Side-chain swaps in a nanobody against a winged helix-turn-helix regulator

The target is a winged helix-turn-helix transcriptional regulator from Eubacteriales.

Target sequence: MTQKNDFYDENAELLKALSNPTRLKIICLLSENKCNVVSIETSLGIKQSNISRQLFVLKSAGIVKGEREGNEIFYEIINEKVIRLVNCLEN

Starting nanobody, numbered sequentially along the chain: QVQLVETGGGLVQAGGSLRLSCVASGGNFSIDAVGWFRQAPGKERDFVAGIFLRGGNTYYQDSVKGRFTISRDNAKNTVYLQMNSLKPEDTAVYYCKAAARDRDTGEPYKGVWGRGTLVTVSS

The predicted pose of the binder on its target:
């Protein structure tokens, strides 16, 4: 039964991480392509400090990862359930 | 060196319309996102509208939603801001900003800004 409880606990934490309009906007952008903070700021008009804070929440929840490409960090969704969820919400 | 030039500003009466253009040129680049910002005298530069060019997603400041429309022409490397139902509080210098990358290396530039175009809305 512990695996069943782990399933609910893990998915509840996942949904909590997504239950924020700014984080949803970021996730929708990342579902199209990996992005650096400048692209997110430019598209959404949200200050970089707020974006960094939201990305930290998403990273801590295992939803995104950052990877260095040259002198920048690009973020991408690494949780396949989140990719499918975003597709469902947009359709 | 990527450069942005805004055009289309001017004087217009309240209730009128203007279309701003942001044209990107110079160098071998790709653009991931474009945003319009504005700065009224004595105030900070504020977000107006943005577009993520890969997905086409658009975003608007609440005060302009329904009145302004951001759009693009990829063939011309141009992003537009259609401004309808203009109000005196829309008076500002309008800037475009691009999130651009070098096409050869893929390295992102820091945000690239245009010089701005003045929009004055009279009562």
């Amino acid at each position: 039964m512990t695996q069943k409880n782990d399933f609910y606990d893990e998915n509840a934490e996942l949904l909590k991480a997504l239950s924020n309009p700014t984080r949803l906007k970021i996730i929708c952008l990342l579902s199209e392509n990996k992005c650096n903070v400048v692209s997110i700021e430019t598209s959404l008009g949200i200050k970089q400090s707020n974006i960094s804070r939201q990305l930290f929440v998403l990273k801590s929840a295992g939803i995104v990862k950052g990877e260095r490409e040259g002198n920048e960090i690009f973020y991408e969704i690494i949780n396949e359930k989140v990719i499918r969820l975003v597709n469902c919400l947009e359709n | 060196q990527v450069q942005l030039v805004e055009t289309g500003g001017g004087l217009v009466q309240a209730g009128g319309s203007l279309r701003l253009s942001c044209v990107a040129s110079g160098g071998n680049f790709s653009i991931d996102a474009v945003g319009w910002f504005r700065q009224a005298p004595g105030k900070e530069r504020d977000f107006v509208a943005g577009i993520f060019l890969r997905g086409g997603n658009t975003y608007y400041q609440d005060s302009v939603k329904g009145r302004f429309t951001i759009s693009r022409d990829n063939a011309k490397n141009t992003v537009y801001l259609q401004m309808n139902s203009l109000k005196p509080e829309d008076t500002a210098v309008y800037y475009c900003k691009a999130a651009a990358r070098d096409r050869d290396t893929g390295e992102p530039y820091k945000g690239v800004w245009g010089r701005g175009t003045l929009v004055t809305v009279s009562s």

Every structure and binding outcome here comes from prediction, and none has been measured.

Trial 1. G35R+Y59S and predicted binding to the target. Direction: sharply downward. In the parent, meaning the best design so far, G35 of CDR1 grazes target T42, and Y59 of CDR2 lies against target K25, L29, S43 and L44. The variant has no reliable pose. Crowding by arginine and loss of the aromatic ring are both plausible causes. The starting design remains the parent.

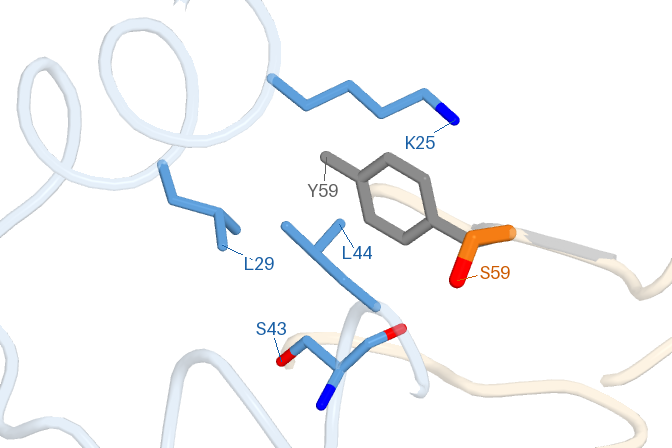
Y59S laid onto the parent's pose, with the old side chain gray, the new one orange and target K25, L29, S43 and L44 blue. Only one of the repeated predictions is pictured each time, with dashes for its possible hydrogen bonds; the text counts only contacts that most of the models share.

Trial 2. On this prediction, V34I+G35R would make binding much weaker. Both CDR1 positions lightly touch target T42 in the parent, and the variant cannot be placed with confidence. G35R recurs, which suggests there is no room for arginine, though V34I is not cleared. Neither is kept.

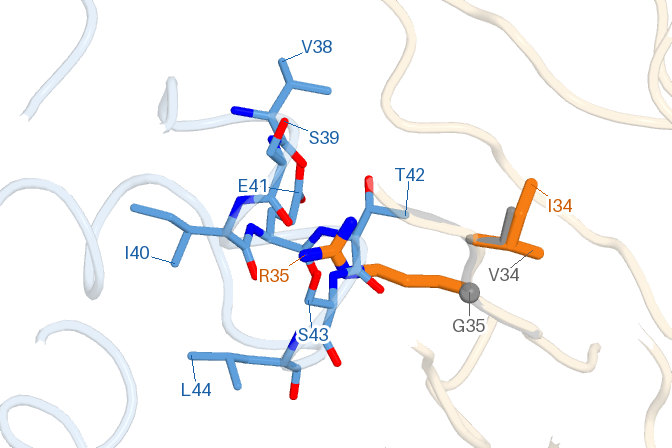
V34I+G35R laid onto the parent's pose, beside target V38 through L44.

Trial 3. Within the binder, the G35A+G55H change greatly decreases its predicted affinity for the target. The parent's G35 brushes target T42, and its G55 in CDR2 brushes target E32. With both replaced, no dependable complex emerges. Either glycine may permit a close approach or a particular backbone shape. The parent stands.

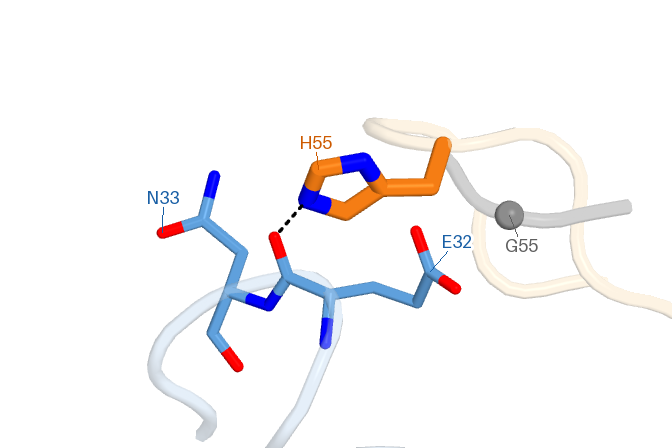
G55H with target E32 and N33.

Trial 4. If I51L+A99G is tested, it is expected to come out behind the parent. Binder position 51 skims target S43 with either side chain. In CDR3, A99 rests on target V38 and S39, which glycine scarcely reaches, and binder Y59 also loses its packing on target L29. The missing methyl may leave a gap against the helix, but I51L could contribute. Both are dropped.

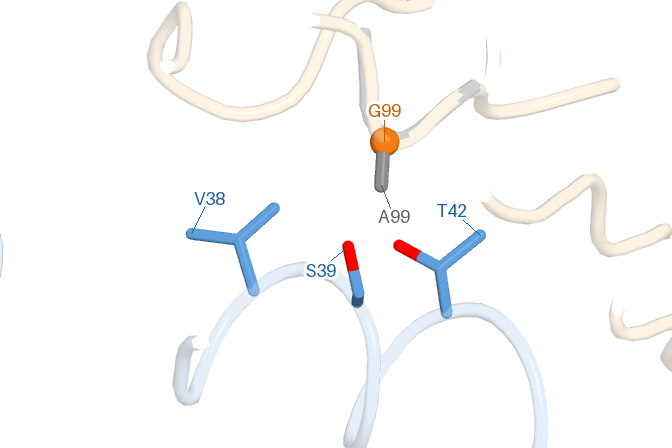
A99G with target V38, S39 and T42.

Trial 5. The predicted effect of G50S+E107M is that binding gets much weaker. In the parent, G50 of CDR2 just reaches target T42 and S43, and E107 of CDR3 just reaches target G70 and N71. The variant's placement is uncertain. Even serine may crowd the helix, although the lost charge at 107 could also matter. The parent is unchanged.

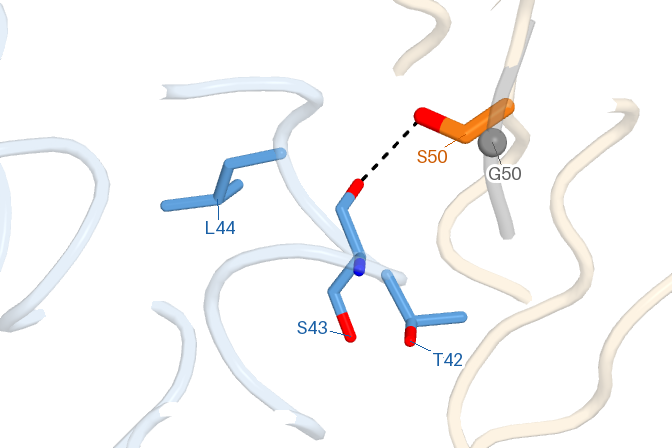
G50S with target T42, S43 and L44.

Trial 6. G35L+R54S and computed binding to the target. Direction: steeply downward. Binder G35 and R54 start with glancing contacts to target T42 and N33, respectively, and the variant finds no convincing pose. Leucine, like arginine and alanine, may take up space that glycine leaves free. The pair is discarded.

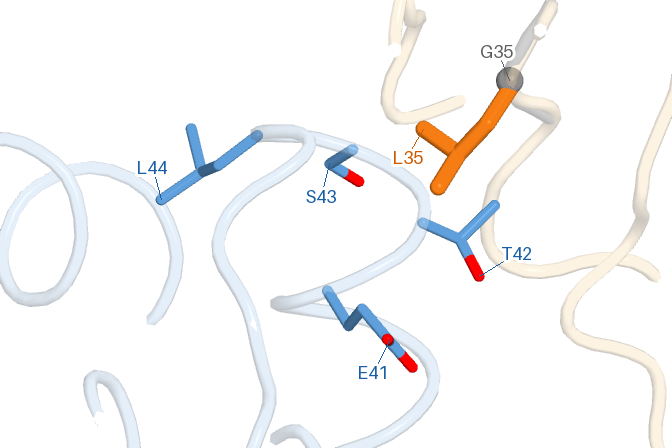
G35L laid onto the parent's pose, beside target E41, T42, S43 and L44.

Trial 7. On this prediction, G50R+Y59I would make binding far weaker. The swaps put a long, charged side chain beside target T42 and S43 and remove the ring that covers target K25, L29, S43 and L44. No trustworthy pose results, so crowding and lost packing are only inferences. Neither swap carries forward.

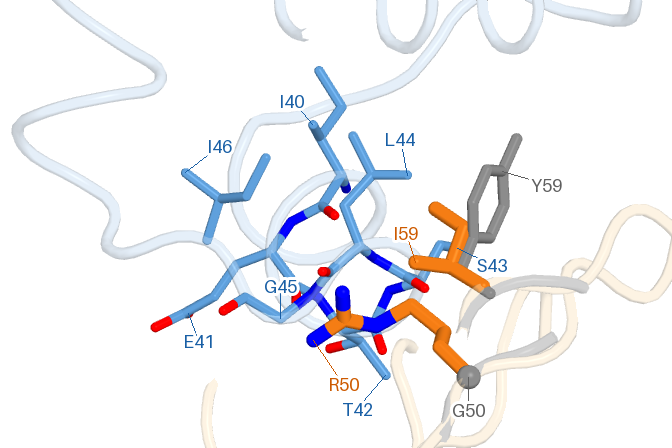
G50R+Y59I laid onto the parent's pose, beside target I40 through I46.

Trial 8. Within the binder, the R54S change increases its predicted affinity for the target. Arginine at this CDR2 position grazes target N33, and serine grazes E32 and N33, so the contacts do not explain the gain. The result does point to G35L as the likely problem in trial 6. The R54S variant becomes the parent.

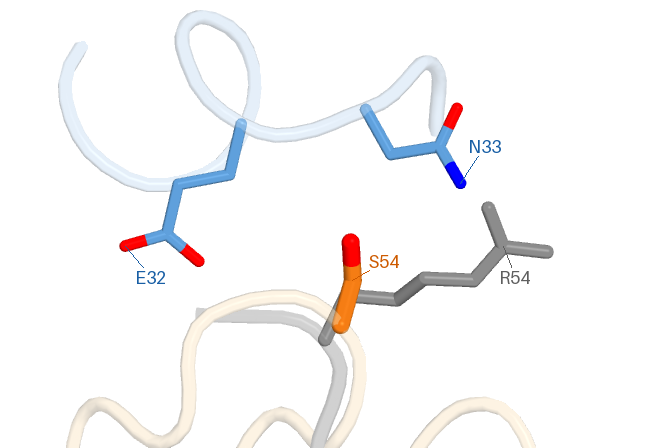
R54S with target E32 and N33.

Trial 9. If Y59D is tested, it is expected to come out about level with the parent. Tyrosine packs against target L29, S43 and L44, whereas aspartate meets K25 and L44 and forms a salt bridge with K25. Binder S54 and N57 also settle onto target N33 and L29, respectively. These gains may offset the lost ring. Y59 stays.

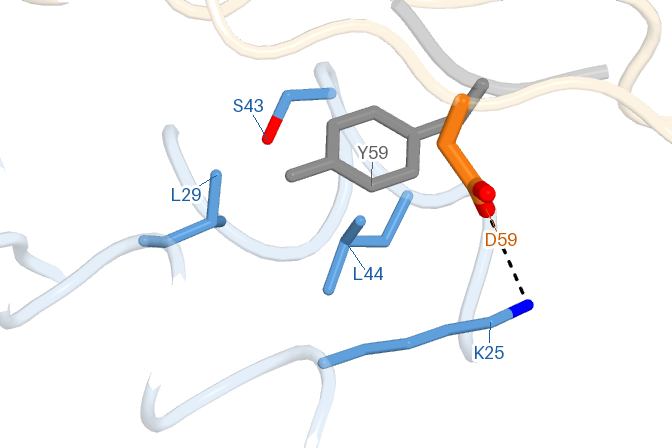
Y59D with target K25, L29, S43 and L44.

Trial 10. The predicted effect of D32N+F52Y is that binding gets stronger. In CDR1, D32 skims target S39, and N32 skims N36 and F74 as well. In CDR2, Y52 keeps the ring on target L29, N33 and C35, trades E32 for S39, and hydrogen-bonds to the K34 backbone. Elsewhere, binder S54 gains a hydrogen bond to target N33 and binder F37 meets target G45, while binder R101 and P108 lose their packing on target F74. The new hydrogen bonds may help, but neither swap is isolated. Both enter the parent.

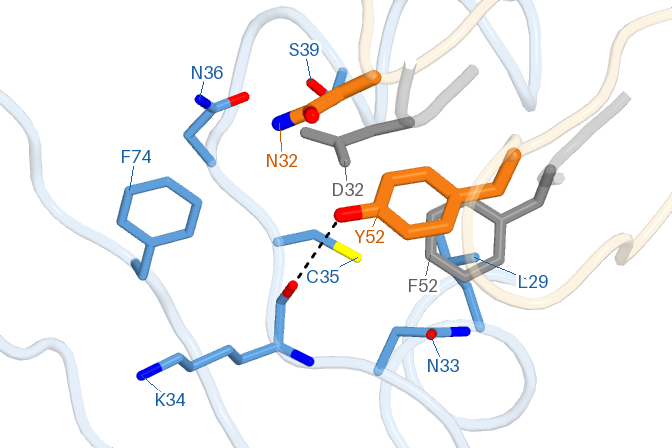
D32N+F52Y with target L29, N33, K34, C35, N36, S39 and F74.

Trial 11. S54G+N57R and modelled binding to the target. Direction: downward. Binder position 54 still hydrogen-bonds to target N33, now through backbone. Also in CDR2, N57 lies on target L29 and hydrogen-bonds to E32 and N33, whereas R57 bonds to the C28 backbone and forms salt bridges with E32 and E90. In CDR3, P108 loses target N71 and Y109 loses target E72. These losses may outweigh the new charge pairs. The parent stands.

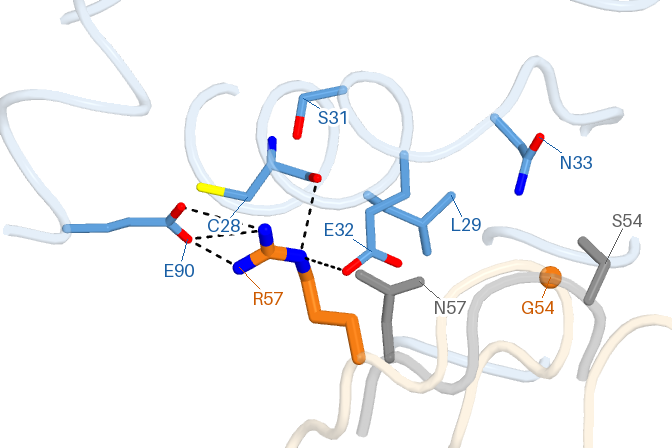
S54G+N57R with target C28, L29, E32, N33 and E90.

Trial 12. On this prediction, N57R+K110R would make binding stronger. Binder R57 again replaces asparagine's contacts with packing on target C28 and E32 and salt bridges to E32 and E90, supported by backbone hydrogen bonds. Binder Y59 gains hydrogen bonds to the backbone of target K25 and L29, while binder Y52 loses its packing on target S39. Position 110 in CDR3 only brushes target V38 before and after. Arginine at 57 appears to suit the acidic patch, but K110R may share the credit. Both carry forward.

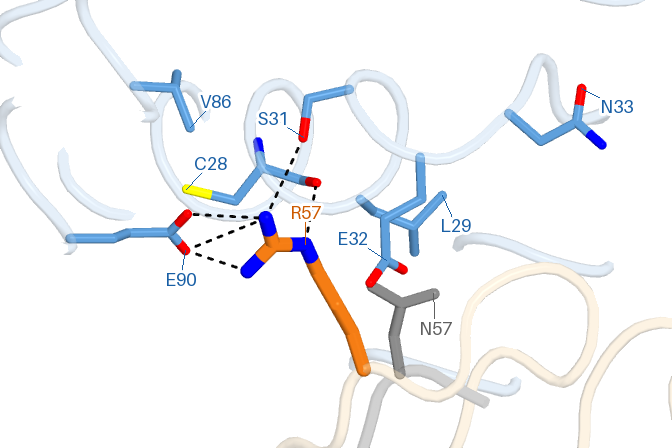
N57R with target C28, L29, E32, N33 and E90.

Trial 13. Within the binder, the G50T+G55E change greatly decreases its computed affinity for the target. The parent's G50 lightly touches target T42 and S43, and its G55 lightly touches target E32. The variant has no credible pose. Threonine may crowd the helix, and glutamate may repel target E32. Both glycines stay.

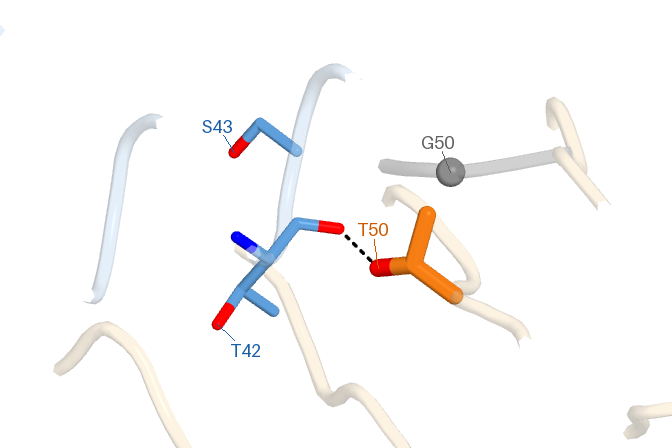
G50T with target T42 and S43.

Trial 14. If S54G is tested alone, it is expected to come out behind the parent. Serine hydrogen-bonds to target N33, while glycine here makes only faint contact with it. Losing that bond probably accounts for the decline in this version of the loop. The parent keeps S54.

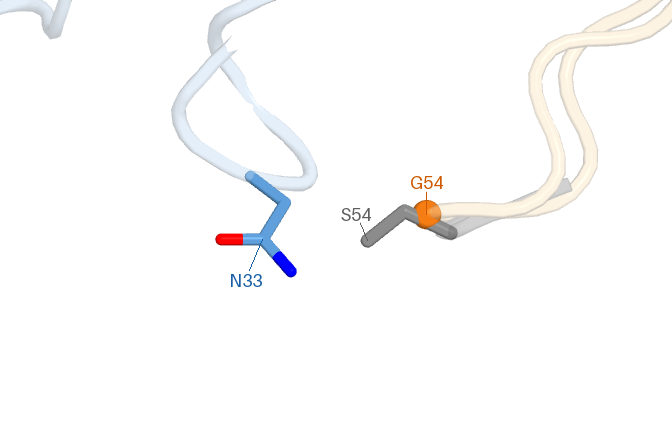
S54G with target N33.

Trial 15. The predicted effect of Y52F+S54G is that binding gets stronger. Binder F52 stays on target L29, N33 and C35 but gives up the hydrogen bond to the K34 backbone. Binder G54 replaces serine's bond to target N33 with a backbone hydrogen bond, and binder G56 gains one to target E32. Only Y52F separates this variant from trial 14, so phenylalanine is favored when 54 is glycine. Removing the hydroxyl may let the loop seat differently. This variant becomes the parent.

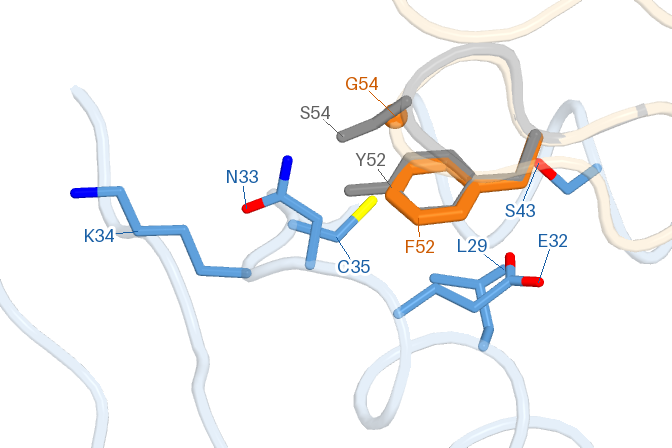
Y52F+S54G with target L29, E32, N33, K34 and C35.

Trial 16. F52L and predicted binding to the target. Direction: downward. Leucine holds target L29 and C35 but loses N33. Binder G54 also loses its backbone bond to target N33, and binder N32 loses its hydrogen bond and packing with target S39. The broad aromatic ring seems to support these polar contacts better than leucine does. F52 is retained.

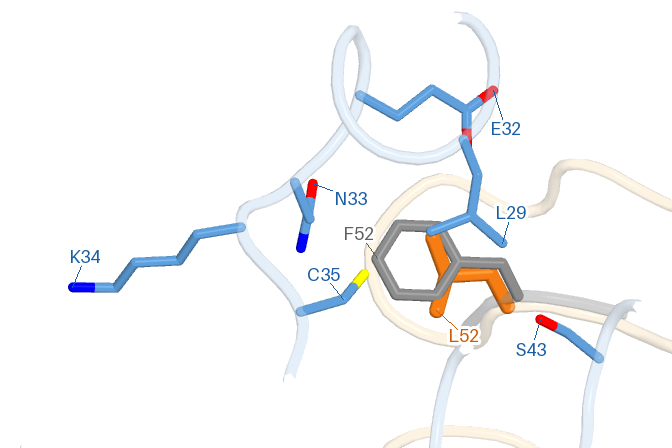
F52L with target L29, E32, N33, K34 and C35.

Trial 17. On this prediction, K97Y+A98V would make binding weaker. In CDR3, K97 forms a salt bridge with target E41, where tyrosine offers a hydrogen bond, and both rest on target T42. Binder position 98 grazes T42 either way. Binder R101 gains a salt bridge to target E72, but binder G56 and Y59 lose hydrogen bonds to target E32 and K25, respectively. Losing lysine's charge is a plausible cause, though A98V is not separated from it. Neither is kept.

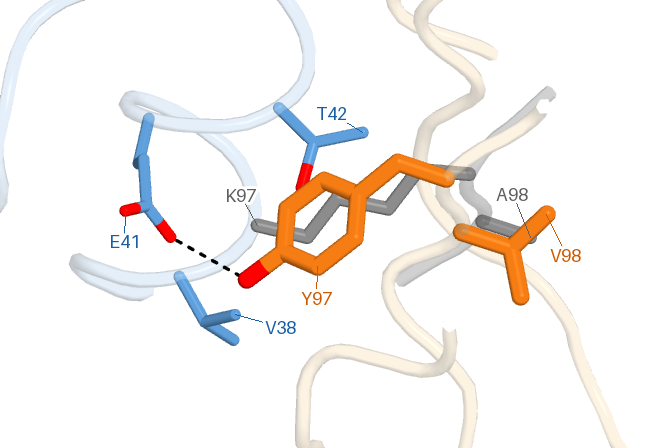
K97Y+A98V with target V38, E41 and T42.

Trial 18. The A33W+A98P variant is predicted to bind the target far worse. In the parent, A33 of CDR1 fits against target S39 and T42, and binder A98 just reaches target T42. The variant cannot be positioned reliably. Tryptophan may be too large for the site, and proline may distort the base of CDR3. Both are dropped.

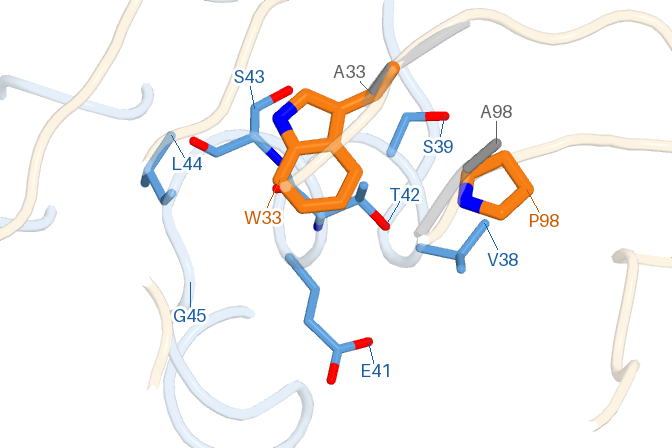
A33W+A98P laid onto the parent's pose, beside target V38, S39, E41, T42 and S43.

The best design overall comes from trial 15 and is predicted to bind far better than the starting nanobody. Its net swaps are D32N+R54G+N57R+K110R, with position 52 back at phenylalanine.

Final sequence: QVQLVETGGGLVQAGGSLRLSCVASGGNFSINAVGWFRQAPGKERDFVAGIFLGGGRTYYQDSVKGRFTISRDNAKNTVYLQMNSLKPEDTAVYYCKAAARDRDTGEPYRGVWGRGTLVTVSS

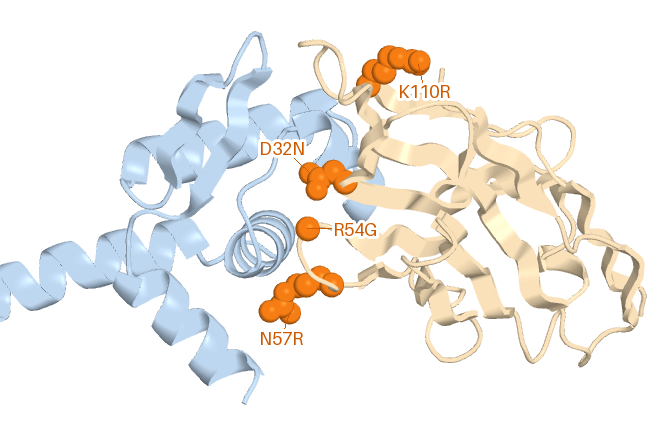
The whole final complex, with the target pale blue, the binder pale orange and the side chains that differ from the start as orange spheres.

The predictions favor a binder whose CDR2 combines aromatic packing with polar contacts. Binder F52 covers target L29, N33 and C35, and does better than leucine. Binder Y59 covers target K25, L29, S43 and L44, although aspartate pairing with K25 does about as well in an earlier parent. Binder R57, never tried alone, brings positive charge to target E32 and E90. Binder G54 and G56 make backbone hydrogen bonds with target N33 and E32. The choice at 54 depends on its neighbor: serine is favored over glycine beside Y52, while the best design pairs glycine with F52.

Along the target helix from V38 to L44, the predictions favor small binder residues at A33 and A99, together with a positive K97 facing target E41. Binder N32 hydrogen-bonds to target S39, and framework F47 covers target S43, L44 and G45. Further along CDR3, P108 lies on target N71 and E72, and Y109 on target N36, E72 and F74. These roles rest on modelled contacts and, at most, paired swaps.

The predictions argue against adding bulk at binder A33, G35 or G50, or replacing binder G55. Every variant that does so fares far worse and lacks a reliable pose, though each carries two swaps, so the blame on any one position remains an inference.